# Editing a minibinder against endoribonuclease YbeY

The target was endoribonuclease YbeY from Arthrobacter sp.

Target sequence: MSIEVNNESGVTVDEAQLVALARFVFERLYIHPQAELSILLVDEPAMEKLHLELMDEPGATDVLSVPMDELTPGTPDKPTPQGMLGDIAVCPQVAEVQARNAGHSTQDEMLLLTTHGILHLLGYDHADPEEKEEMFGLQRELLEGFTGKEAPSETMQ

Starting binder sequence: MKKSQEKAIFLFLMRRRFRKVVRETDDEELIEEFEKLLEEAEESDDFVSVYKEFKKLYDKVMKR

In silico complex, binder last:
Amino acid sequence: MSIEVNNESGVTVDEAQLVALARFVFERLYIHPQAELSILLVDEPAMEKLHLELMDEPGATDVLSVPMDELTPGTPDKPTPQGMLGDIAVCPQVAEVQARNAGHSTQDEMLLLTTHGILHLLGYDHADPEEKEEMFGLQRELLEGFTGKEAPSETMQ
Amino acid sequence: MKKSQEKAIFLFLMRRRFRKVVRETDDEELIEEFEKLLEEAEESDDFVSVYKEFKKLYDKVMKR
């Protein structure tokens, strides 16, 4: 099981859907189907600790990415080799608040945050306007392809 | 208090990185150094400072 979800958050979410989303993203970006990814669902105190110790930022955030092999998207002719993408930590408590403010379900927000975290592991960033447009454009395309409906509004900054 | 949950998450991250070290290096002294840090983190209330030391070593030797 190359894609694992470990739920330590105390919030019930559709974890199988998160795995399915990650596999869809791997397929669309030509990532090896056995590439390894861990999705950690964490509570606010744990996310606050991670956010502070990994980023020197206070407070719980919605998603953090911890890369391992620094893999990048492949092409049809040269898929990304098998390797370890890394870990993403997602806080469902923060996602719930963001989803409510944006007018969509918590599960929709979990899909959005998981996609965002995977793109960060693959080297996308949104530090400047051009990178932001590319990353969020791809994020929208992936979510719409996976769900078959219009992507939720972006909630991340 | 949820100290054990936080510790478990940091240990999980360390164990995944340790697995990569074991897969990709034949340097027994280096593997032992990482193993000692992991054991120290498992036994310590100060596991975050051990994680930072582990991560510093990992970034130095595993990233190119």
């Amino acid at each position: 099981m190359s894609i694992e979800v470990n739920n330590e958050s105390g919030v019930t979410v559709d974890e199988a859907q998160l795995v399915a989303l990650a596999r869809f993203v791997f397929e669309r970006l030509y990532i090896h189907p056995q590439a390894e990814l861990s999705i950690l669902l964490v509570d606010e105190p744990a996310m606050e600790k991670l956010h502070l110790e990994l980023m020197d930022e206070p407070g719980a955030t919605d998603v953090l990415s911890v890369p391992m092999d620094e893999l990048t998207p492949g092409t049809p002719d040269k898929p990304t080799p098998q390797g370890m993408l890394g870990d993403i930590a997602v806080c469902p408590q923060v996602a719930e608040v963001q989803a409510r403010n944006a007018g969509h379900s918590t599960q929709d927000e979990m899909l959005l945050l998981t996609t965002h975290g995977i793109l960060h592991l693959l080297g996308y960033d949104h530090a400047d306007p051009e990178e932001k447009e590319e990353m969020f454009g791809l994020q929208r395309e992936l979510l719409e392809g996976f769900t078959g409906k219009e992507a939720p509004s972006e909630t991340m900054q | 208090m949820k100290k054990s949950q936080e510790k478990a998450i940091f240990l999980f991250l360390m164990r995944r990185r340790f697995r990569k070290v074991v897969r990709e290096t034949d340097d027994e002294e280096l593997i032992e150094e990482f193993e000692k840090l992991l054991e120290e983190a498992e036994e310590s209330d100060d596991f975050v400072s051990v994680y930072k030391e582990f991560k510093k070593l990992y970034d130095k030797v595993m990233k190119r």

All structures and outcomes here were computed by a predictive model, not measured in an assay.

## L13F+K20R+R23K+K52Q

On binder helix 1, Leu13 lay against target Asp87, while Lys20 and Arg23 formed salt bridges with target Asp69 and Glu36. On helix 3, Lys52 paired with target Glu53. Given these edits, the model expected greatly diminished binding, so the starting design remained the parent sequence, the best so far and the basis for further edits. The variant could not be placed reliably, leaving no contacts to explain the loss.

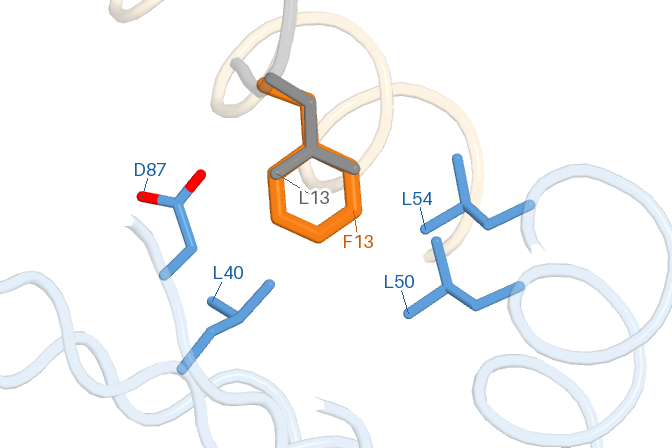
L13F near target Leu40, Leu50, Leu54 and Asp87, with the old side chain gray, the new one orange and target residues blue. Throughout, dashed lines are the polar contacts of just the one model drawn; the text follows the consensus of the predictions, so the two can differ.

## R19Y+Y51M

Binder Arg19, on helix 1, paired with target Glu36, and Tyr51, on helix 3, rested against target Leu54. The variant was predicted to bind more loosely than the parent sequence, which was kept. The binder sat differently, with Tyr19 against target Pro67 and Met68 and Met51 lacking a steady partner. Losing a salt bridge, an aromatic contact or both probably unsettled the original arrangement.

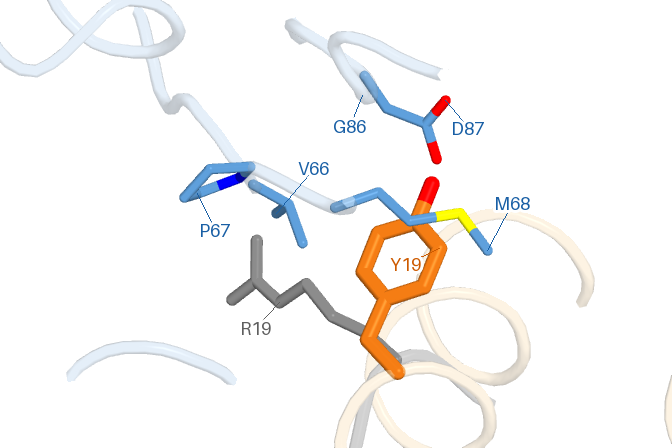
R19Y near target Val66, Pro67 and Met68, with the old binder laid onto the new pose.

## L13A+K52F

Binder Leu13 touched target Asp87, and binder Lys52 paired with target Glu53. These edits produced far looser predicted binding than the parent sequence and were dropped. No dependable complex emerged, but alanine may have left a gap, and phenylalanine could not have kept the charge pair.

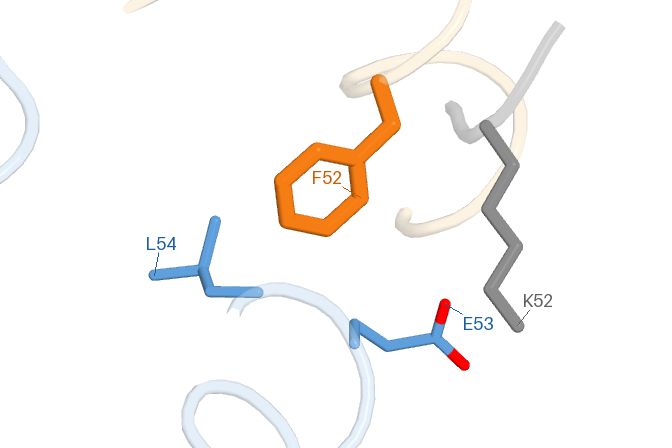
K52F beside target Glu53 and Leu54.

## E6W+R17L

On binder helix 1, Glu6 lay against target Ala46 and Lys49. Binder Arg17 paired with target Asp87, touched Met68 and hydrogen-bonded to the Val66 backbone. Carrying these edits, the modelled complex appeared much less stable, and the parent sequence stood. Its geometry was uncertain, but leucine could supply neither of arginine's polar interactions, a plausible cost.

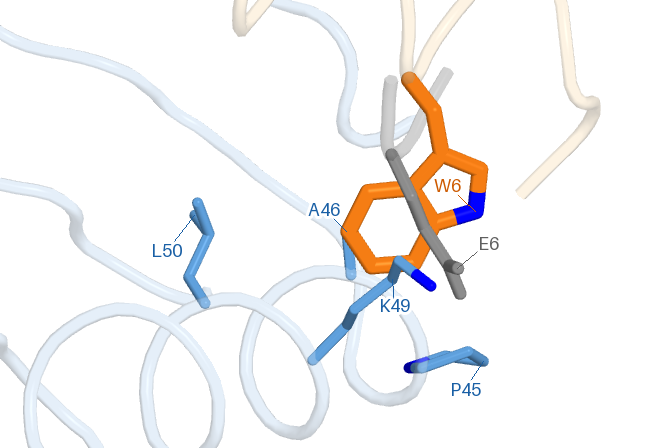
E6W beside target Pro45, Ala46 and Lys49.

## E6Q+R23H

Binder Glu6 touched target Ala46 and Lys49, and binder Arg23 paired with target Glu36. Given these edits, the model expected sharply reduced binding, and neither was kept. No reliable placement was found. Both edits largely removed a charge near an opposite one on the target, which may have mattered.

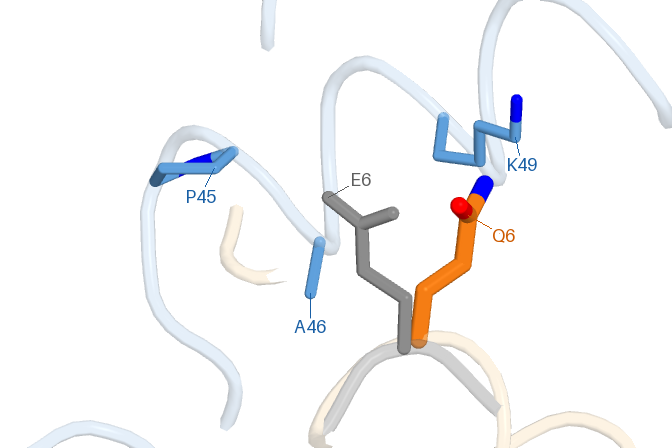
E6Q near target Pro45, Ala46 and Lys49, with the variant laid onto the earlier pose.

## E24R+K52N

Binder Glu24, on helix 1, sat near the like charge of target Asp69, while binder Lys52 paired with target Glu53. The prediction was a looser binder than the parent sequence, which was retained. Neither new residue held a steady contact, and the binder shifted, its Glu6 leaving target Ala46 and Lys49 and its Ile9 moving from target Val42 to Ala46. Losing the helix 3 salt bridge may have allowed this slip.

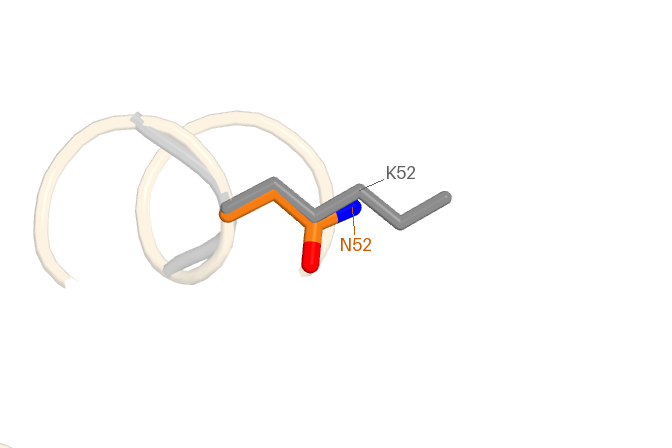
K52N, with the old binder laid onto the new pose and no target residue near enough to draw.

## K2Q+Q5I+R19K+S49A

Binder Lys2, in the opening loop, and Ser49, on helix 3, had no steady target contact. On helix 1, Gln5 hydrogen-bonded to the backbone of target Glu8, and Arg19 paired with target Glu36. Together the edits produced tighter predicted binding, and this variant became the parent sequence.

Binder Gln2 grazed target Pro45, and binder Ile5 brushed target Glu8, Asp43 and Ala46. Lys19 preserved the salt bridge, while Ala49 had no steady partner. Isoleucine may have added a little nonpolar contact, but such light touches did not clearly explain the gain or single out one edit.

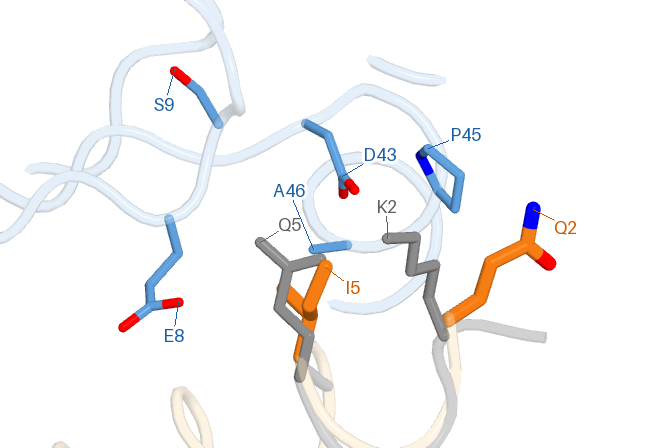
Q5I and K2Q near target Glu8, Asp43, Pro45 and Ala46.

## F10L+L13R+R17H+Y51K

Binder Phe10, on helix 1, lay across target Lys49, Leu50 and Glu53. Binder Leu13 and Arg17 both met target Asp87, and binder Tyr51 touched target Leu54. With these edits, the computed complex appeared far less stable than with the parent sequence, and they were discarded. No trustworthy structure resulted, though the loss of large hydrophobic side chains was one plausible cause.

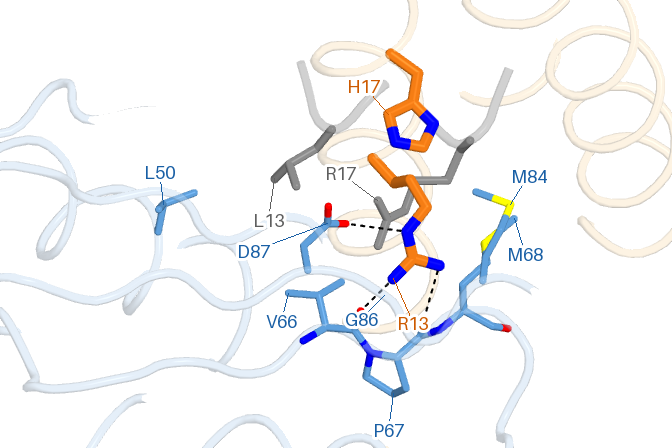
L13R and R17H near target Leu50, Val66, Met68 and Asp87.

## R17M+K20R+R23L+M62F

Binder Arg17, Lys20 and Arg23 paired with target Asp87, Asp69 and Glu36, respectively; Met62, on binder helix 3, had no steady partner. Given these edits, the model expected much weaker binding, so the parent sequence stayed. The binder's position was unresolved, but replacing two arginines with nonpolar residues probably suited this acidic surface poorly.

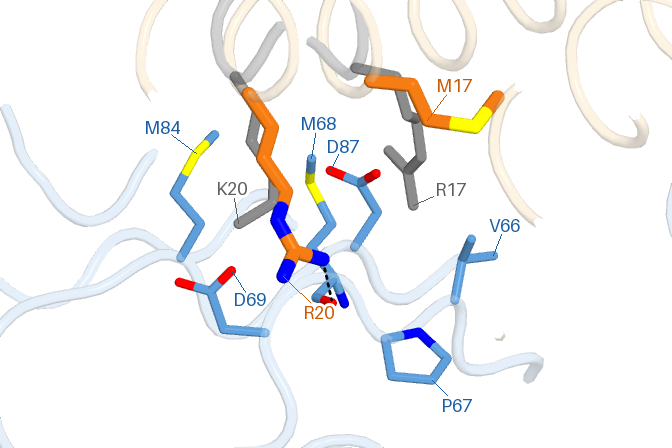
K20R and R17M near target Val66, Met68, Asp69 and Asp87.

## Q2S+F10Y+L13E+K52M

Binder Gln2 grazed target Pro45, and binder Phe10 covered target Lys49, Leu50 and Glu53. Binder Leu13 and Lys52 met target Asp87 and Glu53, respectively. The variant was predicted to be far looser than the parent sequence and was set aside. It had no dependable placement, although a glutamate at position 13 might well have repelled target Asp87.

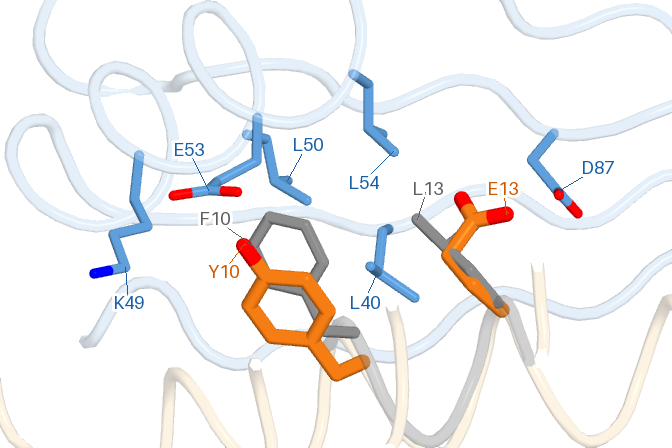
F10Y and L13E near target Lys49, Leu50, Glu53 and Asp87.

## E6W+R16W+V48W+Y51I

Binder Arg16, on helix 1, paired with target Asp87, hydrogen-bonded to the Gly86 backbone and touched Ser38 and Met68. Binder Glu6 met target Ala46 and Lys49, while Val48 and Tyr51, on binder helix 3, met target Glu53 and Leu54. The edits produced much looser modelled binding and were not kept. New contacts could not be assigned; crowding by tryptophans or loss of arginine's polar bonds may have contributed.

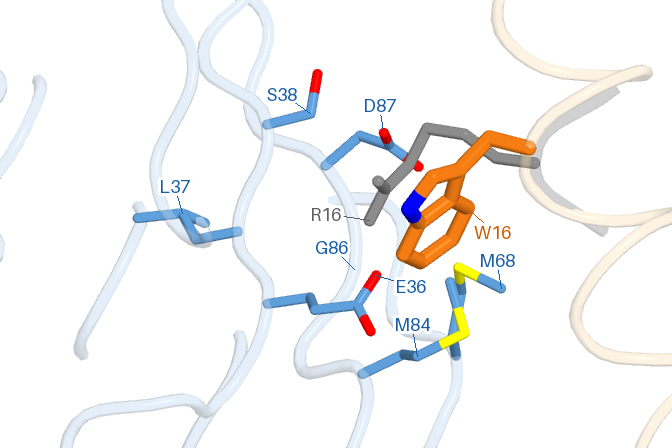
R16W near target Ser38, Met68, Gly86 and Asp87, with the variant laid onto the earlier pose.

## F12Y+R16E+R17K+V48F

Binder Phe12, on helix 1, rested on target strand residues Ser38 and Leu40. Binder Arg16 and Arg17 shared target Asp87, and binder Val48 touched target Glu53. Carrying these edits, the predicted complex appeared far less stable, and the parent sequence was retained.

Binder Tyr12 gained a hydrogen bond to target Ser38, but Glu16 faced the like charges of target Glu36 and Asp87, and Lys17 kept only target Met68. Binder Phe48 met target Lys49, while helix 3 lost its contact with target Leu54 and its salt bridge to Glu53. Repulsion and lost salt bridges probably outweighed the gains.

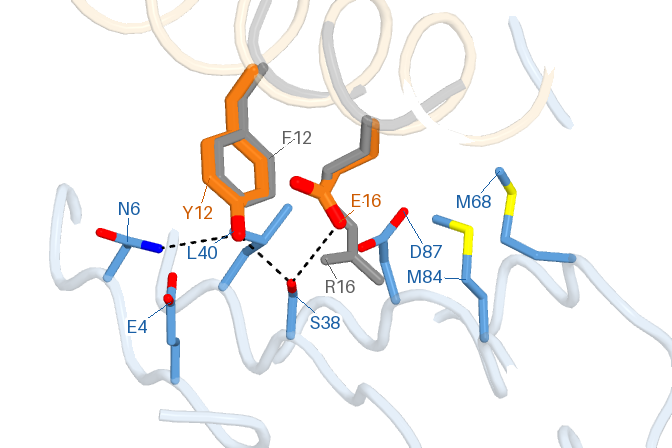
R16E and F12Y near target Ser38, Leu40, Met68 and Asp87.

## L13N+R16M

Binder Leu13 and Arg16 both touched target Asp87, the arginine through a salt bridge. Given these edits, the model expected greatly diminished binding, and the parent sequence stood. No reliable complex was obtained. Methionine offered length without charge or hydrogen-bond donors, a likely handicap, though the polar Asn13 could also have been responsible.

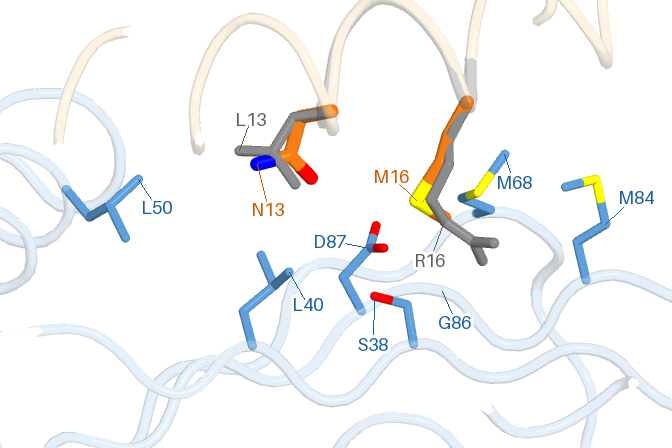
R16M and L13N near target Ser38, Met68, Gly86 and Asp87, with the variant laid onto the earlier pose.

## E24R+K55M

Binder Glu24 still lay near the negative charge of target Asp69, and Lys55, on binder helix 3, had no steady target contact. The prediction was a tighter binder, and this variant became the parent sequence.

Binder Arg24 formed a salt bridge with target Asp69, while Met55 found no steady partner. Binder Ile9 and Phe10 gained contacts with target Glu8 and Leu54, and binder Arg17 hydrogen-bonded to the backbone of target Pro67. Turning repulsion into attraction was a plausible reason, although neither edit was tested alone. E24R had made no such bridge alongside K52N, suggesting that its value depended on the rest of the interface.

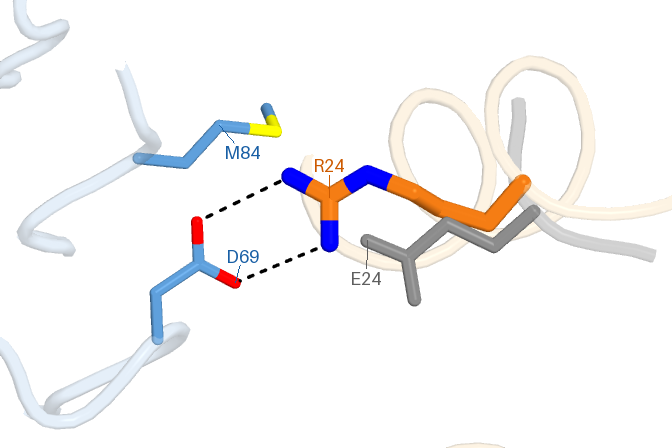
E24R beside target Asp69 and Met84.

## E6D+K20R

Binder Glu6 touched target Ala46 and Lys49. Binder Lys20 paired with target Asp69, lay against Met68 and Met84, and hydrogen-bonded to the Met68 backbone. These edits produced looser predicted binding than the parent sequence and were dropped. Asp6 no longer reached target Ala46, and Arg20 kept the salt bridge but lost the backbone bond. Since both charges were preserved, side-chain length and shape probably mattered.

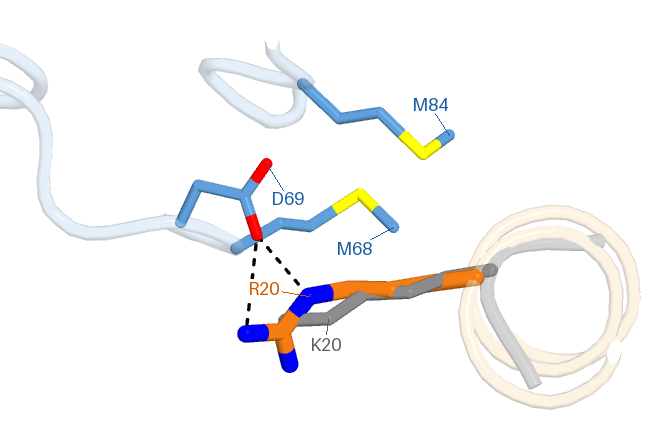
K20R beside target Met68, Asp69 and Met84.

## K20E+R23M

Binder Lys20 and Arg23 formed salt bridges with target Asp69 and Glu36. Carrying these edits, the modelled complex appeared less stable, and the parent sequence was kept. Glu20 still touched target Met68 and Met84 but faced the like charge of Asp69, while binder Met23 only grazed target Met84. Lost charge complementarity was the likely cause.

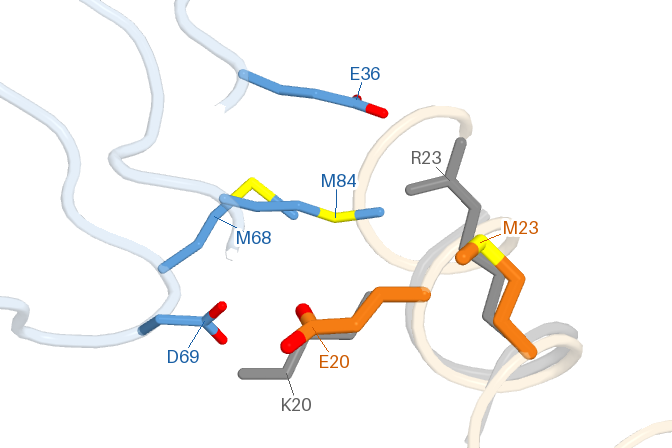
K20E and R23M near target Glu36, Met68, Asp69 and Met84.

## K2Q+Q5I+R19K+E24R+S49A+K55M

The best design combined the two retained sets of edits. Its interface was modelled with confidence, and its predicted binding was far better than that of the starting design.

Final binder sequence: MQKSIEKAIFLFLMRRRFKKVVRRTDDEELIEEFEKLLEEAEESDDFVAVYKEFMKLYDKVMKR

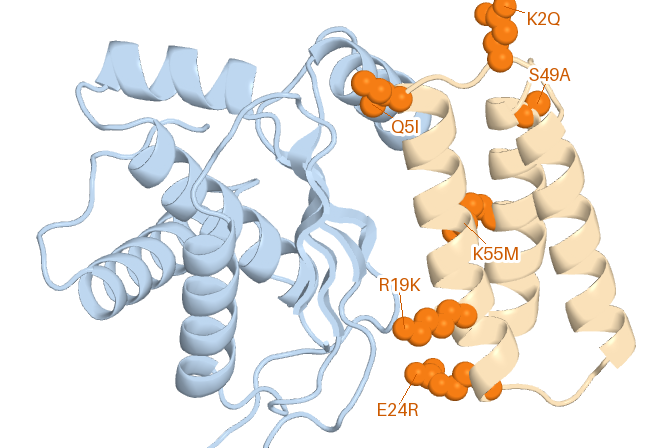
The whole final complex, with the target pale blue, the binder pale orange and side chains that differ from the start as orange spheres.

## What the predictions favored against YbeY

Binder helix 1 carried most of the interface. The predictions favored hydrophobic side chains along its first half: Ile9 against target Val42 and Leu50, Phe10 against the target helix around Leu50 and Leu54, Phe12 against target Ser38 and Leu40, and Leu13 beside target Asp87. Binder Glu6 reached target Ala46 and Lys49.

Further along, they favored positive charge. Binder Arg16 and Arg17 engaged target Asp87 and nearby backbone, Lys19 and Arg23 paired with target Glu36, and Lys20 and Arg24 paired with target Asp69. Binder helix 3 added support, with Val48 and Lys52 at target Glu53 and Tyr51 at target Leu54.

The predictions disfavored variants with acidic residues at binder positions 13, 16 or 20, nonpolar replacements for the salt-bridging residues, or any tested replacement of Glu6, Leu13 or Tyr51. Even swaps that preserved charge were not always tolerated. Because every variant combined edits, these preferences remained inferences about individual positions.